# A nanobody against a DUF2442 protein

The starting design is a nanobody that sits against strands and neighbouring loops of its target, a DUF2442 domain-containing protein from Phormidesmis.

Target sequence: MLATKPITTLIESVSYEAKGRCFEISLDNGSKLLVPVDLLVMELWEDGQLKAVPRPTDAQLSTVQVWSGGRSIDIDCIKQNFGLEQLLRAVAS

Starting nanobody: QVQLVESGGGLVQAGGSLRLSCAASGRTSGIIAMGWFRQAPGKERDIVAAIIIGSIYPYYADSVKGRFTISRDNAKNTVYLQMNSLKPEDTAVYYCNAVVRTPDGSGRYNSWGQGTQVTVSS

Numbering is sequential along each chain, with no antibody scheme. Every structure and outcome here is computed, and none is measured in a laboratory.

The binder's Ala33, Ile47, Ala50 and Tyr59 surround target Trp45, while its Ile52 and Val99 meet target Leu50. In CDR2, binder Tyr57 hydrogen-bonds to target Asp74 and Asp76, and in CDR3, Arg108 pairs with target Glu43. Each design is made from the template, meaning the best design so far, and compared with it.

## Around target Glu43, Trp45 and Leu50

Binder Ile52 rests against target Glu43 and Leu50. With I52Y, would the binder hold on more firmly? No, far less firmly, the prediction says. No reliable pose emerges, perhaps because the aromatic ring is too bulky here.

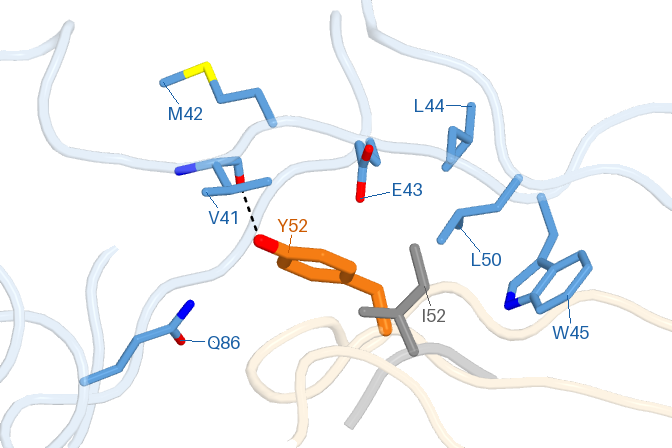
I52Y near target Glu43, Trp45 and Leu50, with the old side chain gray, the new one orange and target residues blue. In every panel, a dashed line is a polar contact in that particular model; the discussion ignores those that don't recur across predictions.

Binder Ala33, in CDR1, touches target Trp45. How does A33R change affinity? It is predicted to lower it sharply. The binder cannot be placed with confidence, and a long, charged side chain probably fits poorly where a methyl group sat.

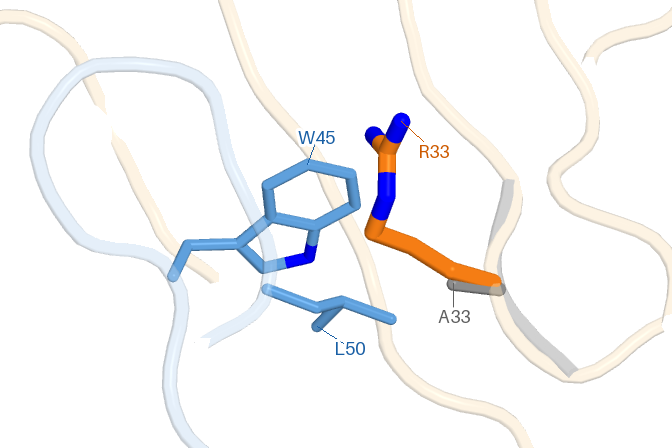
A33R laid onto the template's pose, beside target Trp45 and Leu50.

Binder Ile32 only grazes target Glu43 and Leu50. Does I32L strengthen, weaken or preserve binding? It weakens it, by the computed estimate. Leucine makes no lasting contact, though such marginal contacts hardly explain the result.

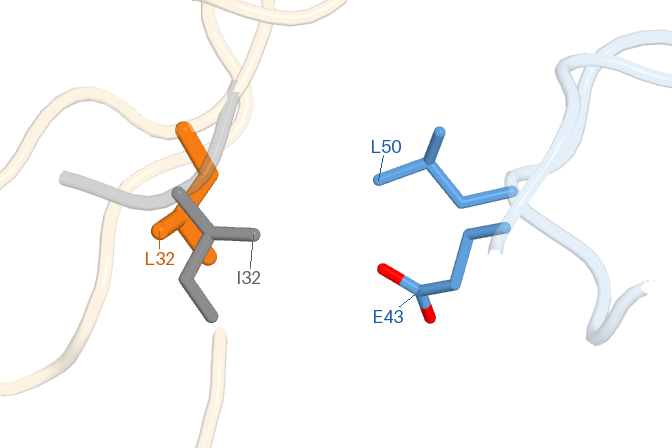
I32L near target Glu43 and Leu50.

Binder Ile52 meets target Glu43 and Leu50, and binder Ile56 meets target Trp67 and Asn81. Does a design with I52Y and I56N outperform the template? No, its predicted binding falls far short, and its pose is uncertain. I52Y does this alone, so little is learned about I56N.

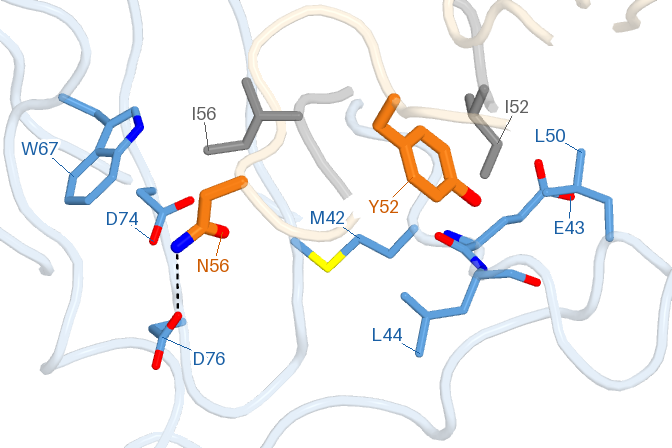
I52Y and I56N with target Glu43, Leu50 and Trp67.

Binder Ala33 and Tyr59 both lie against target Trp45. True or false: A33L with Y59Q binds less tightly than the template. True, much less tightly in the prediction, with no dependable pose. Crowding at position 33, loss of the ring at 59, or both could be responsible.

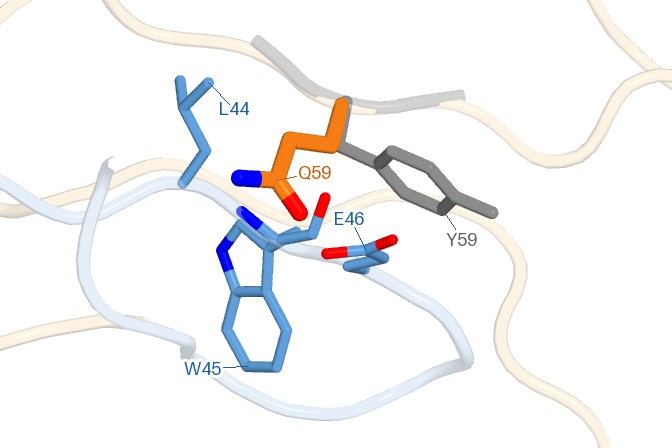
Y59Q laid onto the template's pose, near target Trp45.

Binder Ile52 contacts target Glu43 and Leu50, while Asn97 in CDR3 just brushes target Trp45. Does I52L with N97F reduce binding? Yes, it is predicted to. Leu52 keeps both partners and Phe97 settles against the tryptophan, so the contacts do not explain the loss.

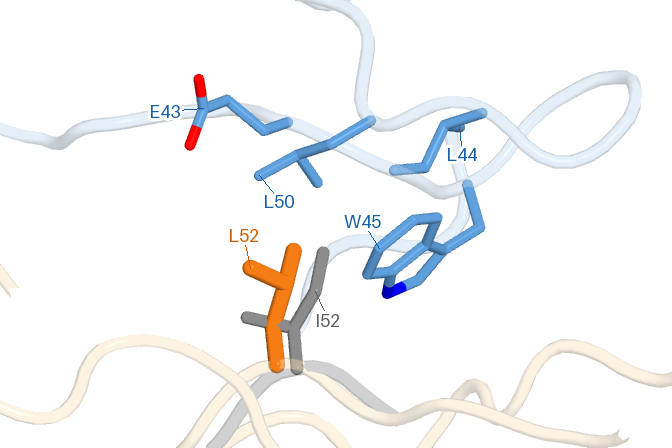
I52L among target Glu43, Trp45 and Leu50.

The template's Asn97 still scarcely reaches target Trp45. With N97L, would the binder hold on more firmly? Yes, it is expected to, and this design becomes the template. Leu97 packs against the tryptophan, which also gains contact with binder Ile52 and a hydrogen bond from the backbone of binder Ile51. A nonpolar side chain probably suits the indole ring better than an amide does.

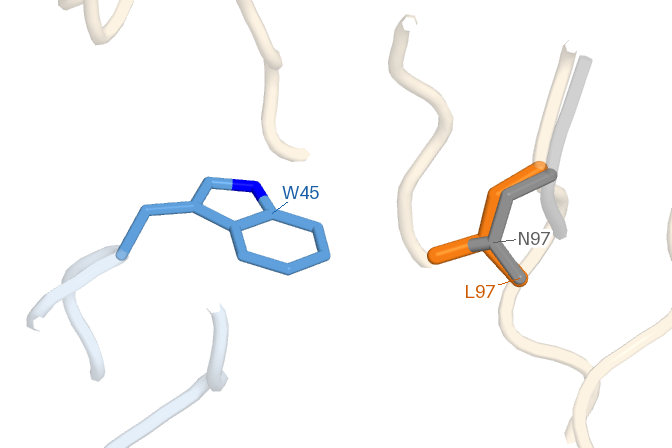
N97L beside target Trp45.

Binder Ile52 now touches target Glu43, Leu44, Trp45 and Leu50. How does I52A change affinity? Predicted affinity drops steeply. Alanine only skims the tryptophan, and binder Ile51 loses its backbone hydrogen bond, suggesting that isoleucine's bulk helps seat this stretch of CDR2.

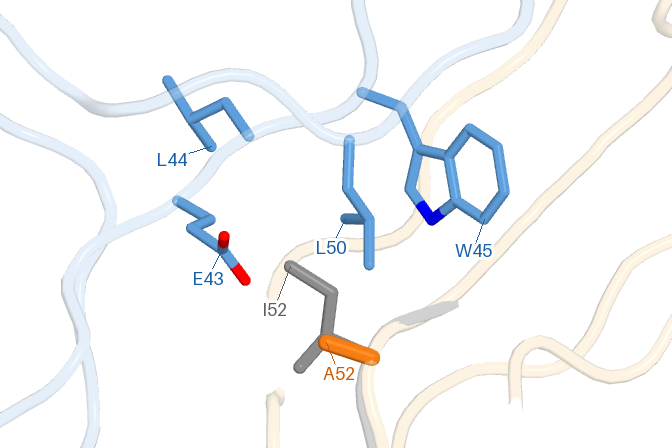
I52A with target Glu43, Leu44, Trp45 and Leu50.

## Target Lys79 and Asn81, and the Trp45 patch

Binder Ser55 has no steady partner, and binder Val99 touches target Trp45 and Leu50. Does S55N with V99I strengthen, weaken or preserve binding? It strengthens it, by the computed estimate, and both edits join the template. Asn55 hydrogen-bonds to the backbone of target Lys79 and Asn81, while Ile99 keeps valine's partners. The new bonds, fuller packing or both may account for the gain.

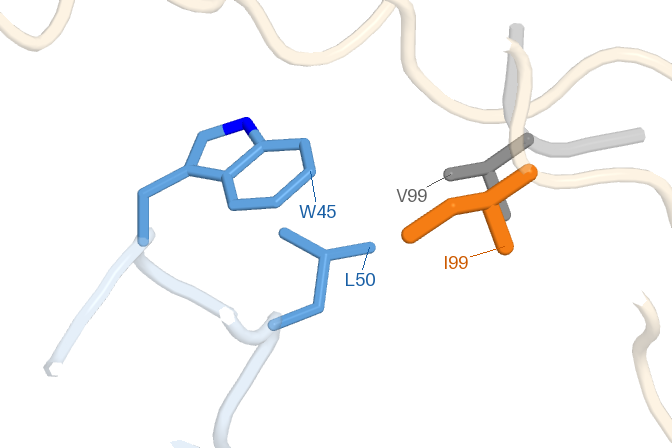
V99I beside target Trp45 and Leu50.

Binder Ala50 sits against target Trp45, and binder Asn55 bonds to the backbone of target Lys79 and Asn81. Is it correct that A50I with N55G outperforms the template? No, modelled binding is far weaker. Gly55 loses those bonds. Binder Ile50 still meets the tryptophan, joined by Phe37, but Ala33 and Ile51 lose their contacts with it, and binder Ile47 leaves target Gly48. Either disturbed packing or the missing bonds could be the cause.

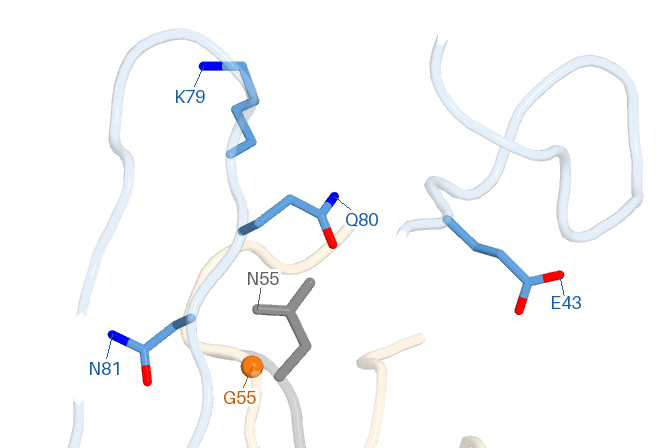
N55G near target Lys79, Gln80 and Asn81.

Binder Ile56 leans on target Trp67 and Asn81. True or false: the I56P design binds less tightly than the template. False; it is predicted to bind more tightly, and I56P is carried forward. Proline retains only the Asn81 contact, binder Asn55 loses its bond to that residue, and binder Tyr57 leaves target Gln80. These losses do not explain the gain, but proline may stiffen the loop in a useful shape.

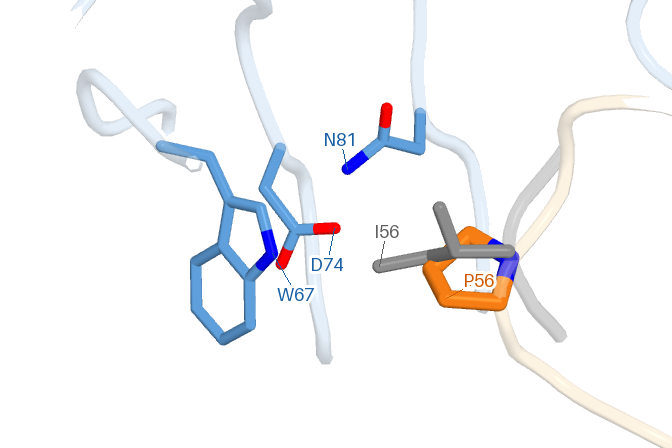
I56P with target Trp67, Asp74 and Asn81.

## The target strand from Glu43 to Trp45

Binder Arg108 forms a salt bridge with target Glu43. Does R108I reduce binding? Yes, greatly, according to the prediction. Ile108 finds no stable contact, although binder Ile32 now reaches target Leu50. The lost charge pair is the likely cause.

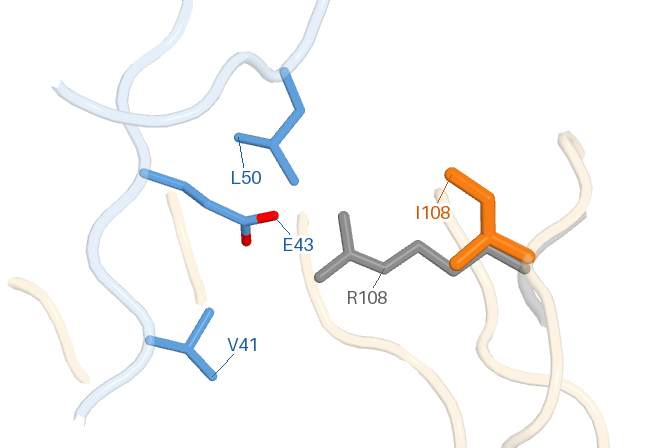
R108I near target Val41, Glu43 and Leu50.

The backbone of binder Ile51 bonds to target Trp45, and binder Ile52 touches target Glu43, Trp45 and Leu50. With I51L and I52G, would the binder hold on more firmly? No, the predicted hold is much weaker, with no trustworthy pose. Losing the side chain at position 52 is a plausible cause, given I52A, but I51L may contribute.

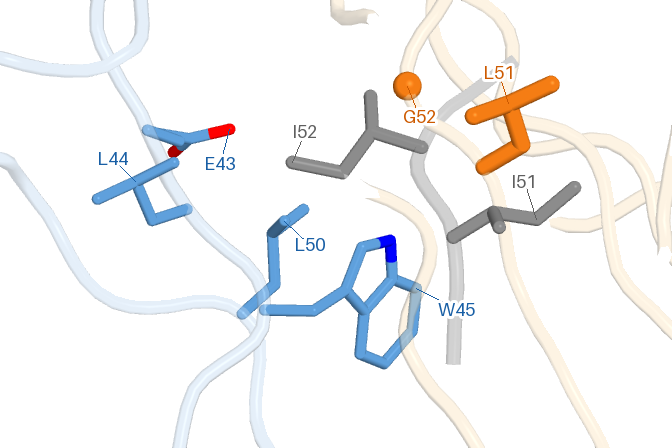
I51L and I52G near target Glu43, Trp45 and Leu50.

Binder Ile51 and Leu97 both engage target Trp45, by backbone hydrogen bond and by packing respectively. How does I51K with L97V change affinity? It is expected to lower it greatly. Lys51 hardly touches the tryptophan, and Val97 has no consistent contact. Valine may be too short, and lysine may unsettle the backbone, but their effects cannot be separated.

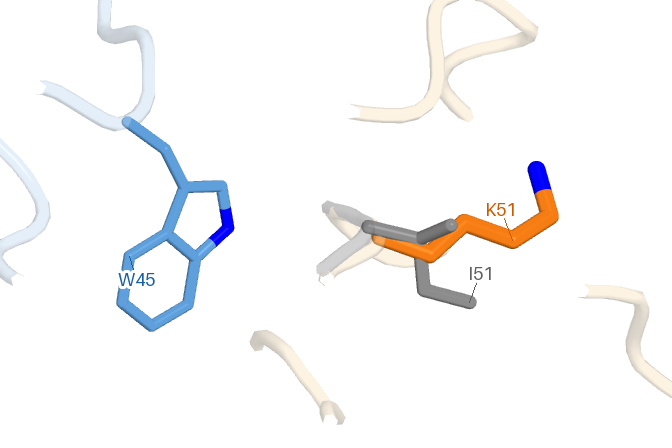
I51K beside target Trp45.

## Target Asp74 and Asp76

Binder Pro56 touches target Asn81, while binder Tyr57 hydrogen-bonds to target Asp74 and Asp76 and lies against both and Lys79. Does P56T with Y57K strengthen, weaken or preserve binding? It weakens it severely, by the computed estimate. Thr56 hydrogen-bonds to target Asn81 and Lys57 forms salt bridges with both aspartates, but binder Asn55 loses its bond to target Lys79. The new polar contacts apparently cannot replace tyrosine's ring, proline's rigidity, or both.

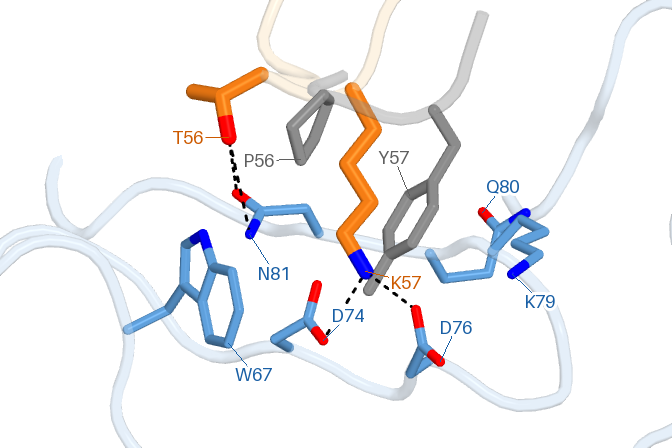
P56T and Y57K with target Asp74, Asp76, Lys79 and Asn81.

## Hydrophobic and acidic sites across the interface

Binder Ile99 spans target Trp45 and Leu50. Is it correct that the I99L design outperforms the template? No, it underperforms in predicted binding. Leu99 keeps only the contact with target Leu50, so branching near the backbone, shared by valine and isoleucine, may help reach the tryptophan.

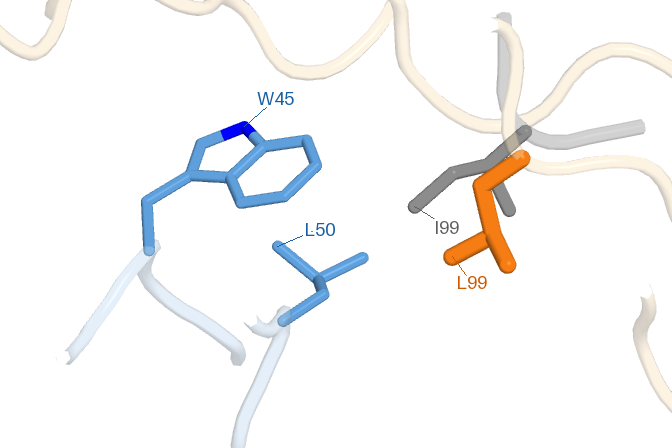
I99L beside target Trp45 and Leu50.

Binder Tyr59 rests on target Trp45. True or false: the Y59R design binds less tightly than the template. True, and the predicted loss is large. Arginine still touches the tryptophan, but the binder shifts, suggesting that a rigid ring positions it better than a flexible, charged chain.

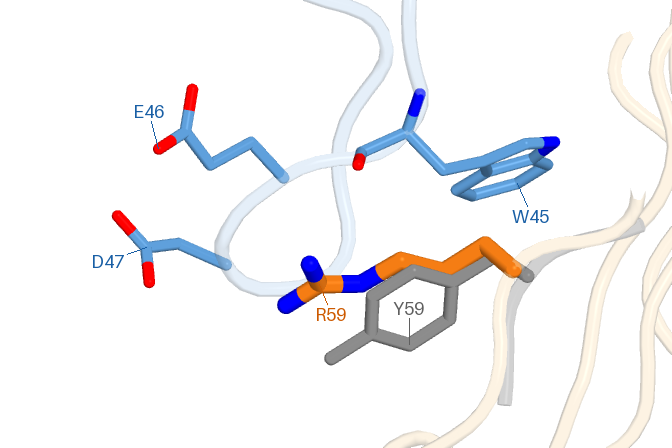
Y59R near target Trp45, Glu46 and Asp47.

Binder Arg108 pairs with the charge of target Glu43. Does R108H reduce binding? Yes, modelled binding falls sharply. The salt bridge disappears, and binder Ile32 again meets target Leu50. Histidine is shorter and mostly neutral, so like isoleucine it probably lacks the necessary reach and charge.

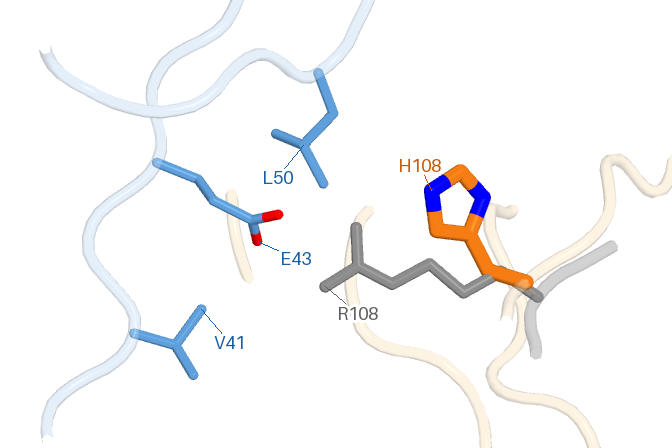
R108H near target Val41, Glu43 and Leu50.

Binder Ala33 touches target Trp45 and Leu50, and binder Tyr57 engages target Asp74, Asp76 and Lys79. With A33L and Y57R, would the binder hold on more firmly? No, far less firmly in the prediction, and no convincing pose appears. Every design that enlarges Ala33 behaves this way, which suggests crowding, though Y57R may also hurt.

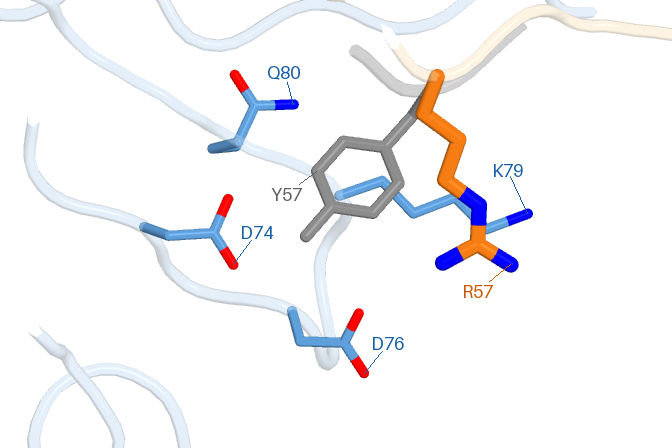
Y57R laid onto the template's pose, near target Asp74, Asp76 and Lys79.

## The whole interface

The best design carries S55N, I56P, N97L and V99I. It is predicted to bind far better than the start, and its interface is modelled with confidence.

Final nanobody: QVQLVESGGGLVQAGGSLRLSCAASGRTSGIIAMGWFRQAPGKERDIVAAIIIGNPYPYYADSVKGRFTISRDNAKNTVYLQMNSLKPEDTAVYYCLAIVRTPDGSGRYNSWGQGTQVTVSS

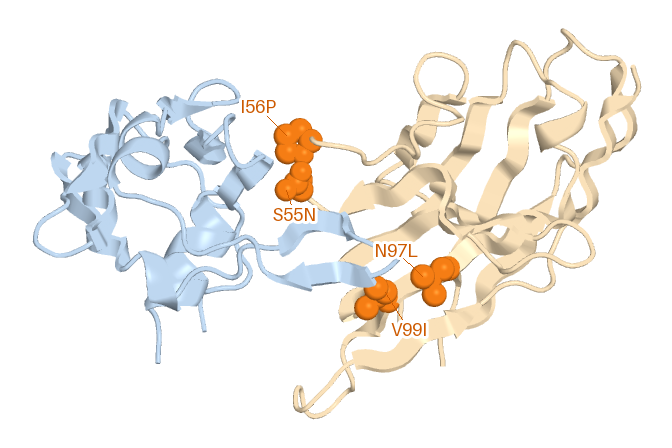
The final complex, with the target pale blue, the binder pale orange and side chains that differ from the start as orange spheres.

The predictions favor a close, nonpolar fit around target Trp45 and Leu50. On the binder, that means small alanines at 33 and probably 50, isoleucines at 52 and 99, leucine at 97 and an aromatic ring at 59, with the Ile51 backbone hydrogen bond intact.

Beyond that patch, they favor binder Arg108 opposite target Glu43, and a CDR2 loop of Asn55, Pro56 and Tyr57 against target Asp74, Asp76, Lys79 and Asn81. Support for binder positions 50, 51, 55 and 57 is less direct, because it comes only from paired edits.

The predictions argue against enlarging binder Ala33, making Ile52 much larger or smaller, swapping Ile32 or Ile99 for leucine, and removing the ring at 59 or the charge at 108. Nor do they reward every new salt bridge: both designs with a positive residue at binder position 57 fare far worse than the template with tyrosine.